Mutating a minibinder against a fungal short-chain dehydrogenase/reductase-like protein

The target is the short-chain dehydrogenase/reductase-like protein SDR from leotiomyceta.

Target sequence: MIETVLVVGATGNIGVAAVKAALRTKRHVLAVVRNQTSADKLFKHVGVREGITTVEADVRSETGLQEVVDKAKAGKLPAFQHVYSTVGTMDMTSPIQNLSTSAFREVMSIAVESNYFAYRATVPYLIDQAKEDSTWTLMTGAAGTSGWAGVTAVAQGALFSLANVACRENAKTNIRFNEVYLACRVDYDSVAEGKGVISSSKFADNYEQILSRPDIKGCRVSVLKPEDIEELKFEKKLA

Starting binder sequence: MKFKEEEDLLKYLRKNLKKYKKRINQFFGKDDDADITEEELEEIVDFMFSFASFMGEDELDLDKYLR

Structure prediction before any mutation:
Amino acid sequence: MIETVLVVGATGNIGVAAVKAALRTKRHVLAVVRNQTSADKLFKHVGVREGITTVEADVRSETGLQEVVDKAKAGKLPAFQHVYSTVGTMDMTSPIQNLSTSAFREVMSIAVESNYFAYRATVPYLIDQAKEDSTWTLMTGAAGTSGWAGVTAVAQGALFSLANVACRENAKTNIRFNEVYLACRVDYDSVAEGKGVISSSKFADNYEQILSRPDIKGCRVSVLKPEDIEELKFEKKLA
Amino acid sequence: MKFKEEEDLLKYLRKNLKKYKKRINQFFGKDDDADITEEELEEIVDFMFSFASFMGEDELDLDKYLR
């Protein structure tokens, strides 16, 4: 049976890398997109349509990802055993006390709630399905470690903590949960060409290794420099 | 204020550098009054557009970065 990867945040540069990784490893992709325009953008950046099923869902909706899971259970979408979640946003308003309540809530909704809703909807599904070597990968960023990124840093800090909870709670489940912590620039192949920036195609090597290596479970997988894609730098989130 | 192209944003920042100088210098960890090089302008513009594409956005909203 061909394995399927659910990609949440599929149309961005990191999501495209995850899609490419899944296809290269002979897996089918269930890609969450906002609309057909976003689906077309995904296909353009990936370069193929074959092996990809798109589904329109609002990741900010508390029920959006649950509806995707329900459709998969009903056989209306491919069943999946891998999840890659890479939803985020940026607001660098400084000093942070000048940020409006609505802008604060916008960042928390997009970066924190969306990833949590994806987690909440999909984890029970993966556990009940009980397939060995199911995986859940959360993308986080170095913006959360320093103080320069405003409320973006606050949202990333919340995701570091979500990853700690998920690593602890899945230590004995069938899910290999991992956080990918990115401190390098990644962009679409067309944008990265000639700039010395890591392309989505190159960054795909990171997820390919995570998918293939059962020893990577409960870890932060760090990409601090391009060489960390060649030889993965990872450590357990919890001792 | 939204930009579709890196060059348009770069041109805008060159013309409006005095308005954004402090925030750009803060991004680089420099003194508020430090001179900003063309290479630094190109670097922060590349960073902003890379993050916009991370978000799957066709346009960069400058107010999210340099407010």
């Amino acid at each position: 049976m061909i394995e399927t990867v659910l990609v949440v945040g599929a149309t961005g540069n990191i999501g495209v890398a995850a899609v490419k990784a899944a296809l290269r490893t002979k897996r089918h992709v269930l890609a969450v997109v906002r609309n057909q325009t976003s689906a077309d953008k995904l296909f353009k950046h990936v370069g193929v349509r074959e092996g990809i099923t798109t589904v329109e869902a609002d990741v900010r909706s508390e029920t959006g990802l649950q509806e995707v899971v329900d459709k998969a259970k009903a056989g209306k979408l491919p069943a999946f055993q891998h999840v890659y979640s890479t939803v985020g946003t940026m607001d660098m308003t400084s000093p942070i006390q000048n940020l409006s309540t609505s802008a604060f809530r916008e960042v928390m909704s997009i970066a924190v709630e969306s990833n949590y809703f994806a987690y909440r909807a999909t984890v029970p599904y993966l556990i009940d399905q009980a397939k060995e070597d199911s995986t859940w990968t959360l993308m986080t960023g170095a913006a959360g470690t320093s103080g320069w990124a405003g409320v973006t840093a606050v949202a990333q800090g919340a995701l570091f903590s979500l990853a700690n909870v998920a690593c602890r709670e899945n230590a004995k489940t069938n899910i290999r949960f991992n956080e990918v912590y990115l401190a390098c620039r990644v962009d679409y192949d067309s944008v990265a060409e000639g700039k010395g920036v890591i392309s989505s195609s190159k960054f795909a090597d990171n997820y390919e290794q995570i998918l293939s290596r059962p020893d990577i479970k409960g870890c932060r997988v760090s990409v601090l420099k391009p060489e960390d894609i060649e030889e993965l730098k990872f450590e357990k989130k919890l001792a | 204020m939204k930009f579709k192209e890196e060059e348009d944003l770069l041109k805008y920042l060159r013309k409006n550098l005095k308005k954004y100088k402090k925030r750009i210098n803060q991004f680089f960890g420099k003194d508020d009054d430090a001179d900003i090089t063309e290479e630094e302008l190109e670097e922060i513009v590349d960073f902003m557009f890379s993050f916009a594409s991370f978000m799957g956005e066709d346009e960069l909203d400058l107010d999210k970065y340099l407010r």

Every structure and outcome here is a computed prediction, and none has been measured.

1. The first mutant combines F27H and F54V. In the starting binder, the initial baseline, Phe27 of helix 1 rests on target Trp148, and Phe54 of helix 2 on target Ile14 and Gly88. The pair is predicted to bind worse and is dropped. No reliable pose emerges, so lost nonpolar contact is only a plausible cause, and neither mutation can be singled out.

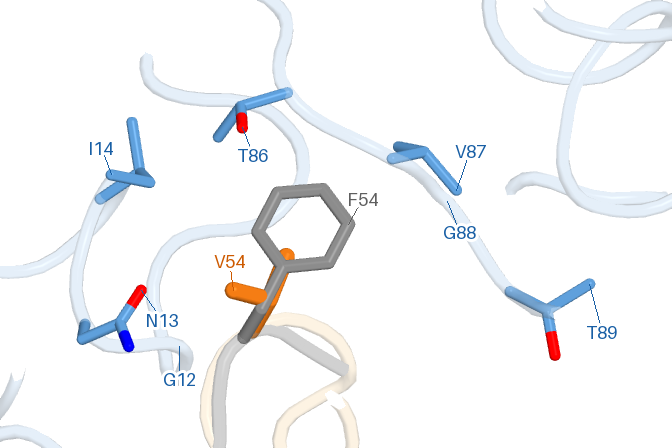
F54V near target Asn13, Ile14 and Gly88, with the old side chain gray, the new one orange and target residues blue. In every panel, a dashed line is a polar contact in that particular model; a bond that most other predictions lack is treated as absent in the text.

2. K64S changes a binder loop lysine that lies against target Met90 and shares a backbone hydrogen bond with Met92. Predicted binding is about the same, and the baseline stays. Ser64 only grazes target Met90, Asp91 and Met92, suggesting that the lysine's contacts are dispensable.

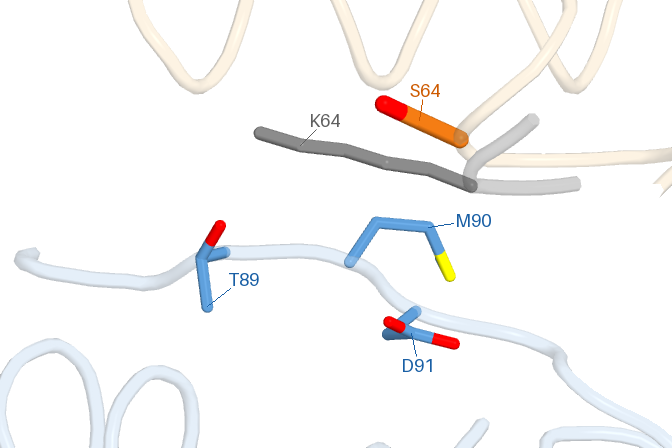
K64S beside target Thr89, Met90 and Asp91.

3. E6D shortens a helix 1 glutamate that forms a salt bridge with target Lys195. The mutation is predicted to be harmless but is not adopted. Asp6 pairs with target Arg185 as well as Lys195, while binder Lys64 loses its backbone bond to target Met92. Gains and losses may cancel.

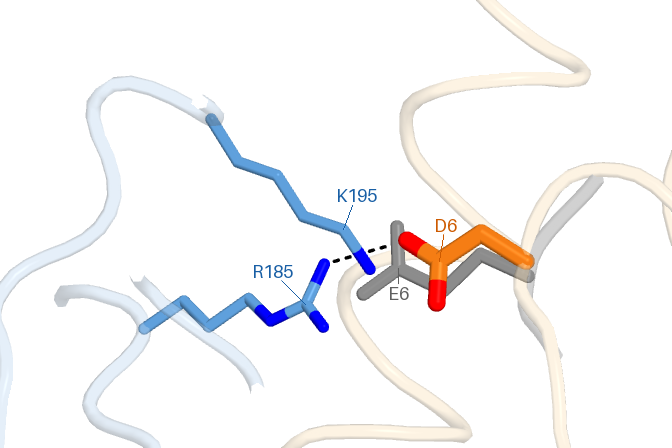
E6D with target Arg185 and Lys195, the old binder overlaid on the new pose.

4. M55T and K64D replace helix 2's Met55, which covers target Gly88, Thr89 and Met90, and the loop lysine touching target Met90 and Met92. This mutant comes out behind in the prediction and is discarded. It cannot be placed with confidence. Since serine is tolerated at 64, the likelier causes are the missing methionine or the added negative charge.

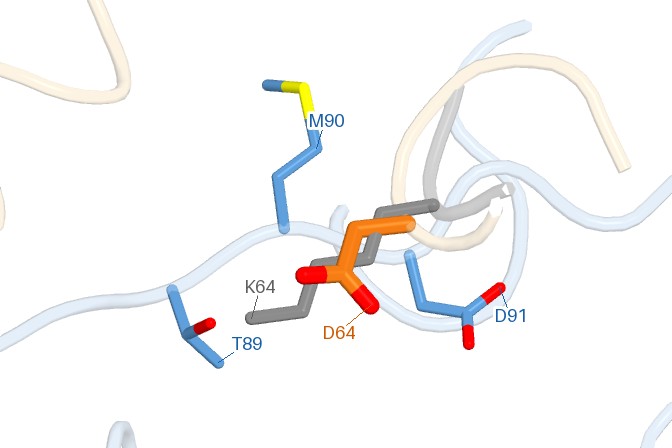
K64D beside target Thr89, Met90 and Asp91.

5. E6V removes the acid paired with target Lys195, and G56H enlarges a loop glycine whose backbone bonds to target Lys41. Together they are predicted to destabilize the complex, so neither is kept. Without a dependable pose, a broken salt bridge and crowding in the loop both remain guesses.

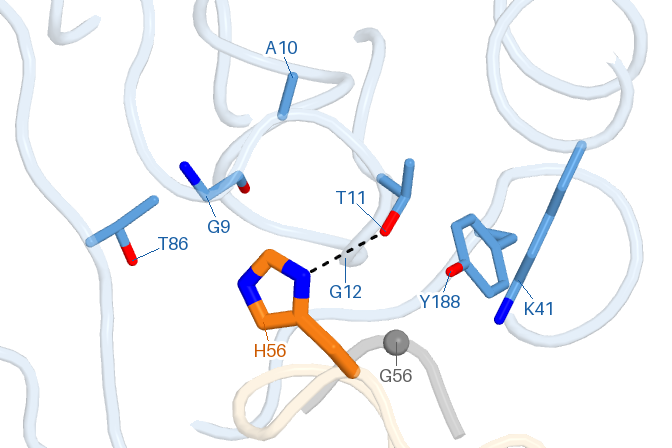
G56H among target Thr11, Gly12, Lys41 and Tyr188.

6. F27Y adds a hydroxyl to the ring on target Trp148, while S50G trims a helix 2 serine that hydrogen-bonds to target Asn13 and the Val186 backbone. Predicted binding is stronger, and this mutant becomes the baseline. Tyr27 stays on Trp148, Gly50 keeps only the backbone bond to Asn13, and binder Arg23 gains a bond to the Trp148 backbone. Glycine may let the helix settle closer, but either mutation could be responsible.

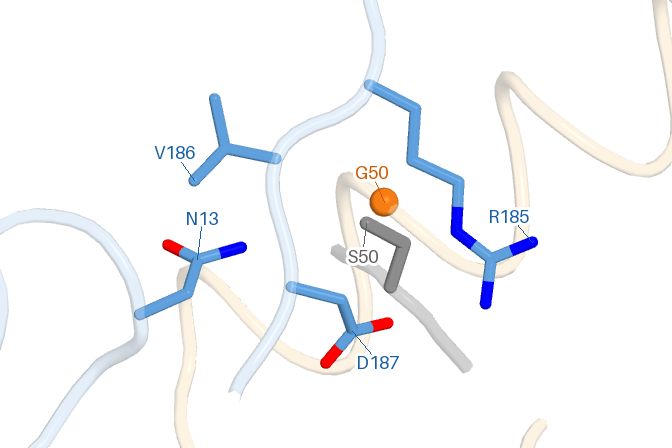
S50G next to target Asn13, Arg185, Val186 and Asp187.

7. M55D puts an acid in place of the helix 2 methionine lying on target Thr89 and Met90. It is predicted to be harmful and is rejected. Asp55 scarcely reaches target Gly88 and Thr89, and binder Arg23 loses its bond to the target Trp148 backbone. A short, charged side chain is probably a poor substitute for methionine's flexible, nonpolar surface.

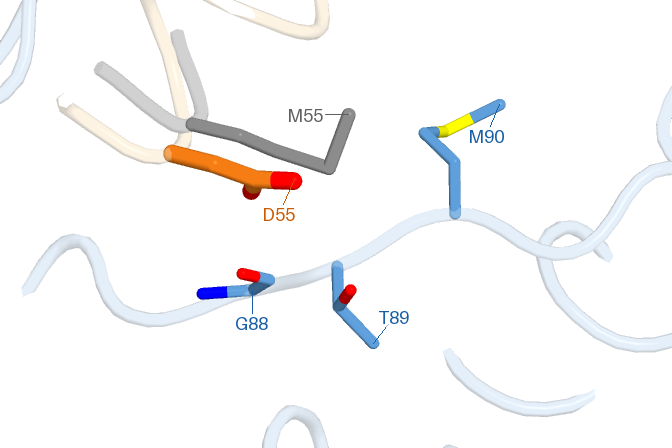
M55D alongside target Gly88, Thr89 and Met90.

8. R23I replaces a helix 1 arginine that bonds to the backbones of target Met92 and Trp148 and leans on Ser94 and Trp148. The mutant comes out level, leaving the baseline unchanged. Ile23 makes no lasting contact, but binder Tyr27 and Ile44 now meet target Met92, and binder Phe28 meets Trp148. This nonpolar packing may offset the lost hydrogen bonds.

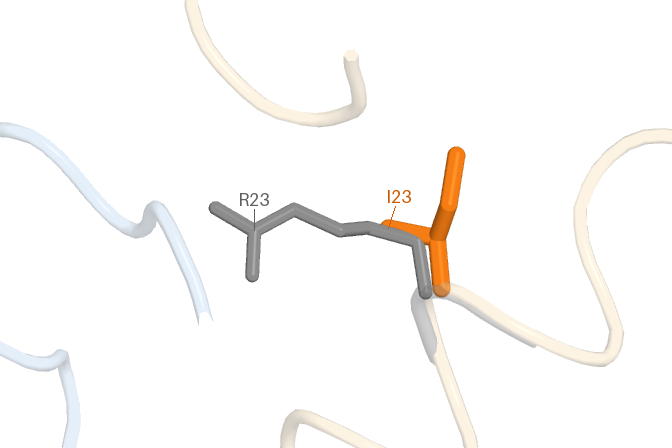
R23I, with the old binder overlaid on the new pose and no target residue near enough to draw.

9. Y27H and F54V alter the tyrosine on target Trp148 and the phenylalanine now nestled against target Ile14, Thr86 and Gly88. Predicted binding is far weaker, and the baseline stands. As in the first mutant, His27 with Val54 gives no trustworthy pose. At least one of these positions appears to need a large aromatic ring.

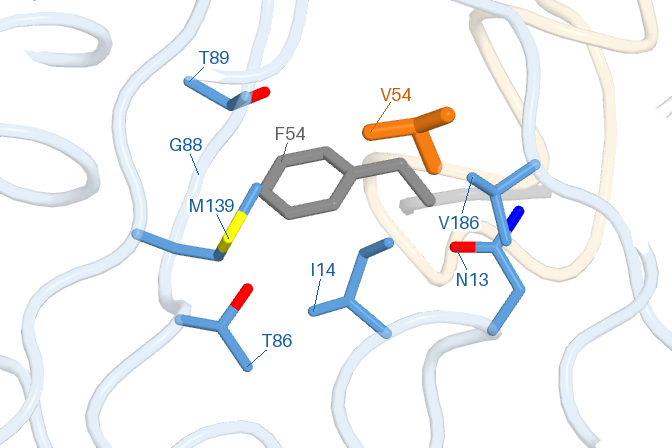
F54V amid target Ile14, Thr86, Gly88 and Met139.

10. D46E lengthens a helix 2 aspartate that sits against target Arg185 in a salt bridge. The mutant is predicted to bind worse and is set aside. Glu46 hardly touches the arginine. The charge is unchanged, so the extra methylene probably carries the carboxylate out of position.

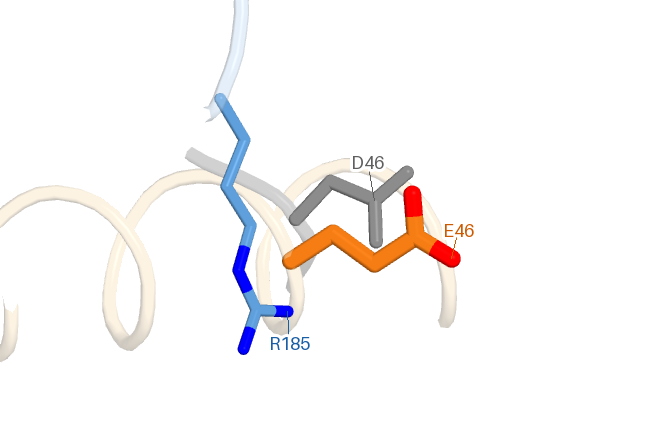
D46E with target Arg185.

11. R23Y swaps the arginine contacting target Met92, Ser94 and Trp148, and Y65V shrinks a loop tyrosine resting on target Met90 and Met92. The pair is predicted to be neutral and is not carried forward. Tyr23 finds no steady partner, and Val65 retains only Met90. New contacts may compensate: binder Tyr27 and Ile44 reach Met92, and binder Phe47 reaches target Ala149.

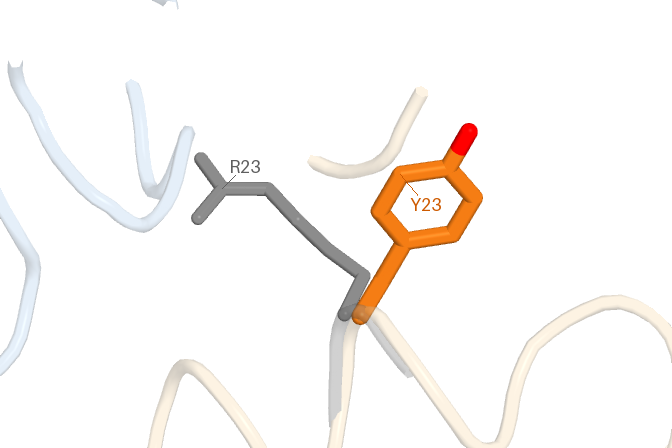
R23Y, with the old binder superimposed on the new pose and no target residue within drawing range.

12. F47N and F51M remove neighboring rings from helix 2. Phe47 touches target Met92 and Trp148, and Phe51 touches target Thr89, Met90, Met92 and Thr152. The combination is predicted to destabilize the complex and is dropped. Asn47 has no stable contact, and Met51 holds only Met90. This largely nonpolar patch seems to favor broad aromatic side chains, though each mutation's share is unknown.

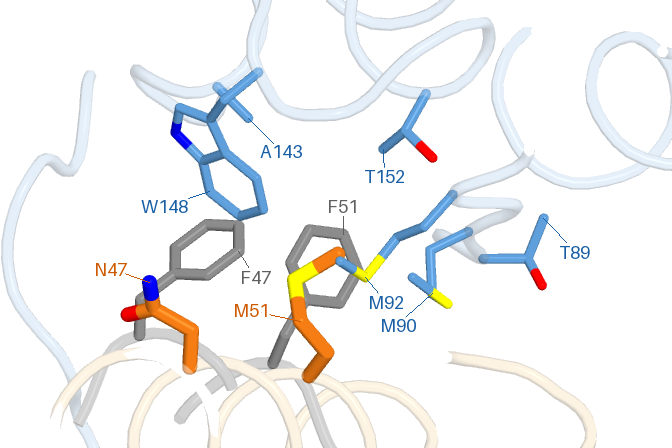
F47N and F51M facing target Met90, Met92, Trp148 and Thr152.

13. G56S gives a small polar side chain to the loop glycine whose backbone bonds to target Lys41. It comes out ahead in the prediction and joins the baseline. Ser56 keeps that bond, adds hydrogen bonds to target Thr11 and Lys41, and fits against Thr11. These gains likely outweigh a bond lost between binder Ser53 and target Asn13. Serine may suit a space too tight for histidine, although histidine is never tried alone.

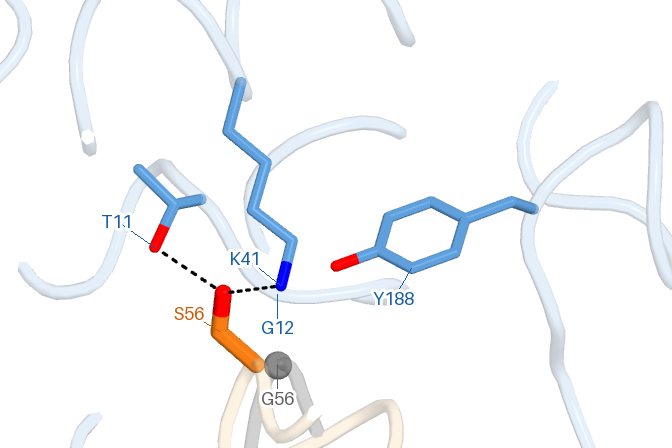
G56S near target Thr11, Gly12, Lys41 and Tyr188.

14. E6D returns with Y65F. Binder Glu6 now pairs with target Arg185 and Lys195, and binder Tyr65 lies on target Met90 and Met92. The mutant is predicted to bind better, and both mutations are kept. Asp6 and Phe65 have the same partners as before, so their own contacts do not explain the gain. Elsewhere, binder Phe49, Phe51 and Ser53 pick up contacts with target Arg185, Thr89 and Asn13, respectively. E6D's earlier neutrality hints at a role for Y65F, but that comparison uses a different baseline.

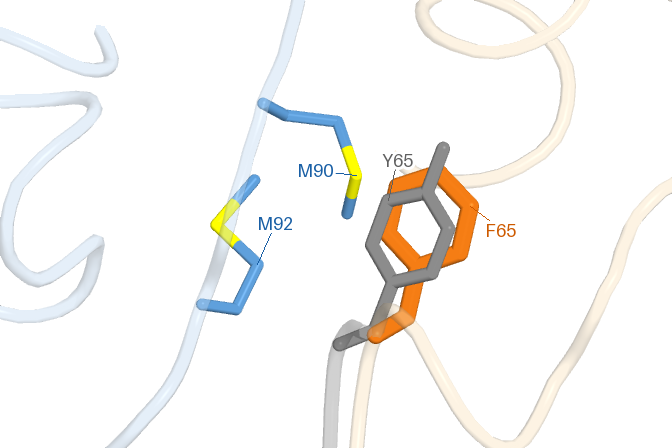
Y65F against target Met90 and Met92.

15. F54T replaces the helix 2 ring pressed against target Thr86, Val87, Gly88 and Met139. Predicted binding is weaker, and phenylalanine stays. Thr54 preserves the backbone bond to target Asn13 but none of the packing, and binder Gly50 loses its own bond to Asn13. A small, branched side chain probably cannot fill this site, which also fits both mutants containing F54V.

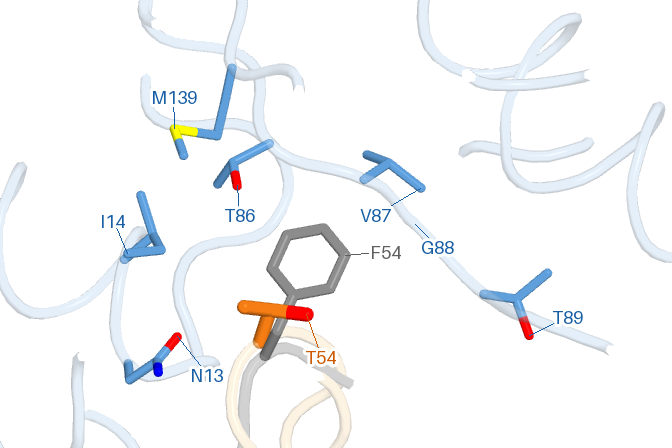
F54T surrounded by target Asn13, Thr86, Val87, Gly88 and Met139.

The best design overall carries E6D, F27Y, S50G, G56S and Y65F. It is predicted to bind far better than the starting binder, and its interface is modelled with confidence.

Final binder sequence: MKFKEDEDLLKYLRKNLKKYKKRINQYFGKDDDADITEEELEEIVDFMFGFASFMSEDELDLDKFLR

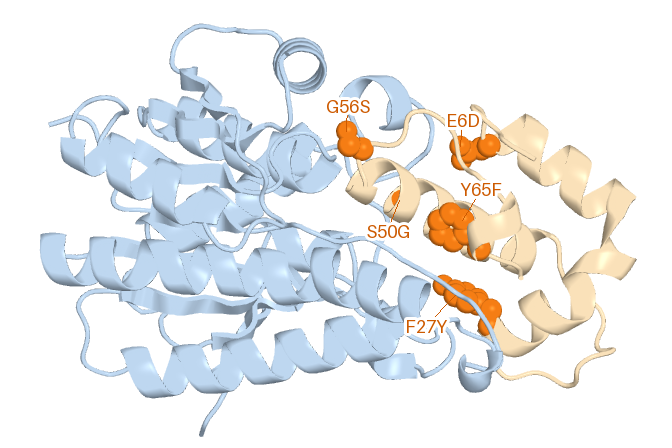
The whole final complex, with the target pale blue, the binder pale orange and side chains that differ from the start as orange spheres.

The predictions favor a binder with large nonpolar side chains along helix 2: Phe47 and Phe51 around target Met92, Phe54 against target Thr86 to Gly88 and Met139, and Met55 on target Thr89 and Met90. Flanking rings, binder Tyr27 on target Trp148 and binder Phe65 on target Met90 and Met92, also suit this surface, as does glycine at 50, although each is favored only as part of a pair of mutations.

Around this core, the predictions favor short polar side chains: binder Ser56 bonding to target Thr11 and Lys41, binder Asp46 paired with target Arg185, and an acid at binder position 6 near target Arg185 and Lys195. Binder Ser53 and Asp58 add polar contacts whose importance is untested, while positions 23, 64 and 65 tolerate some change. The mutations to avoid are those that shrink Phe54, put an acid at 55, remove the rings at 47 and 51 together, or lengthen Asp46.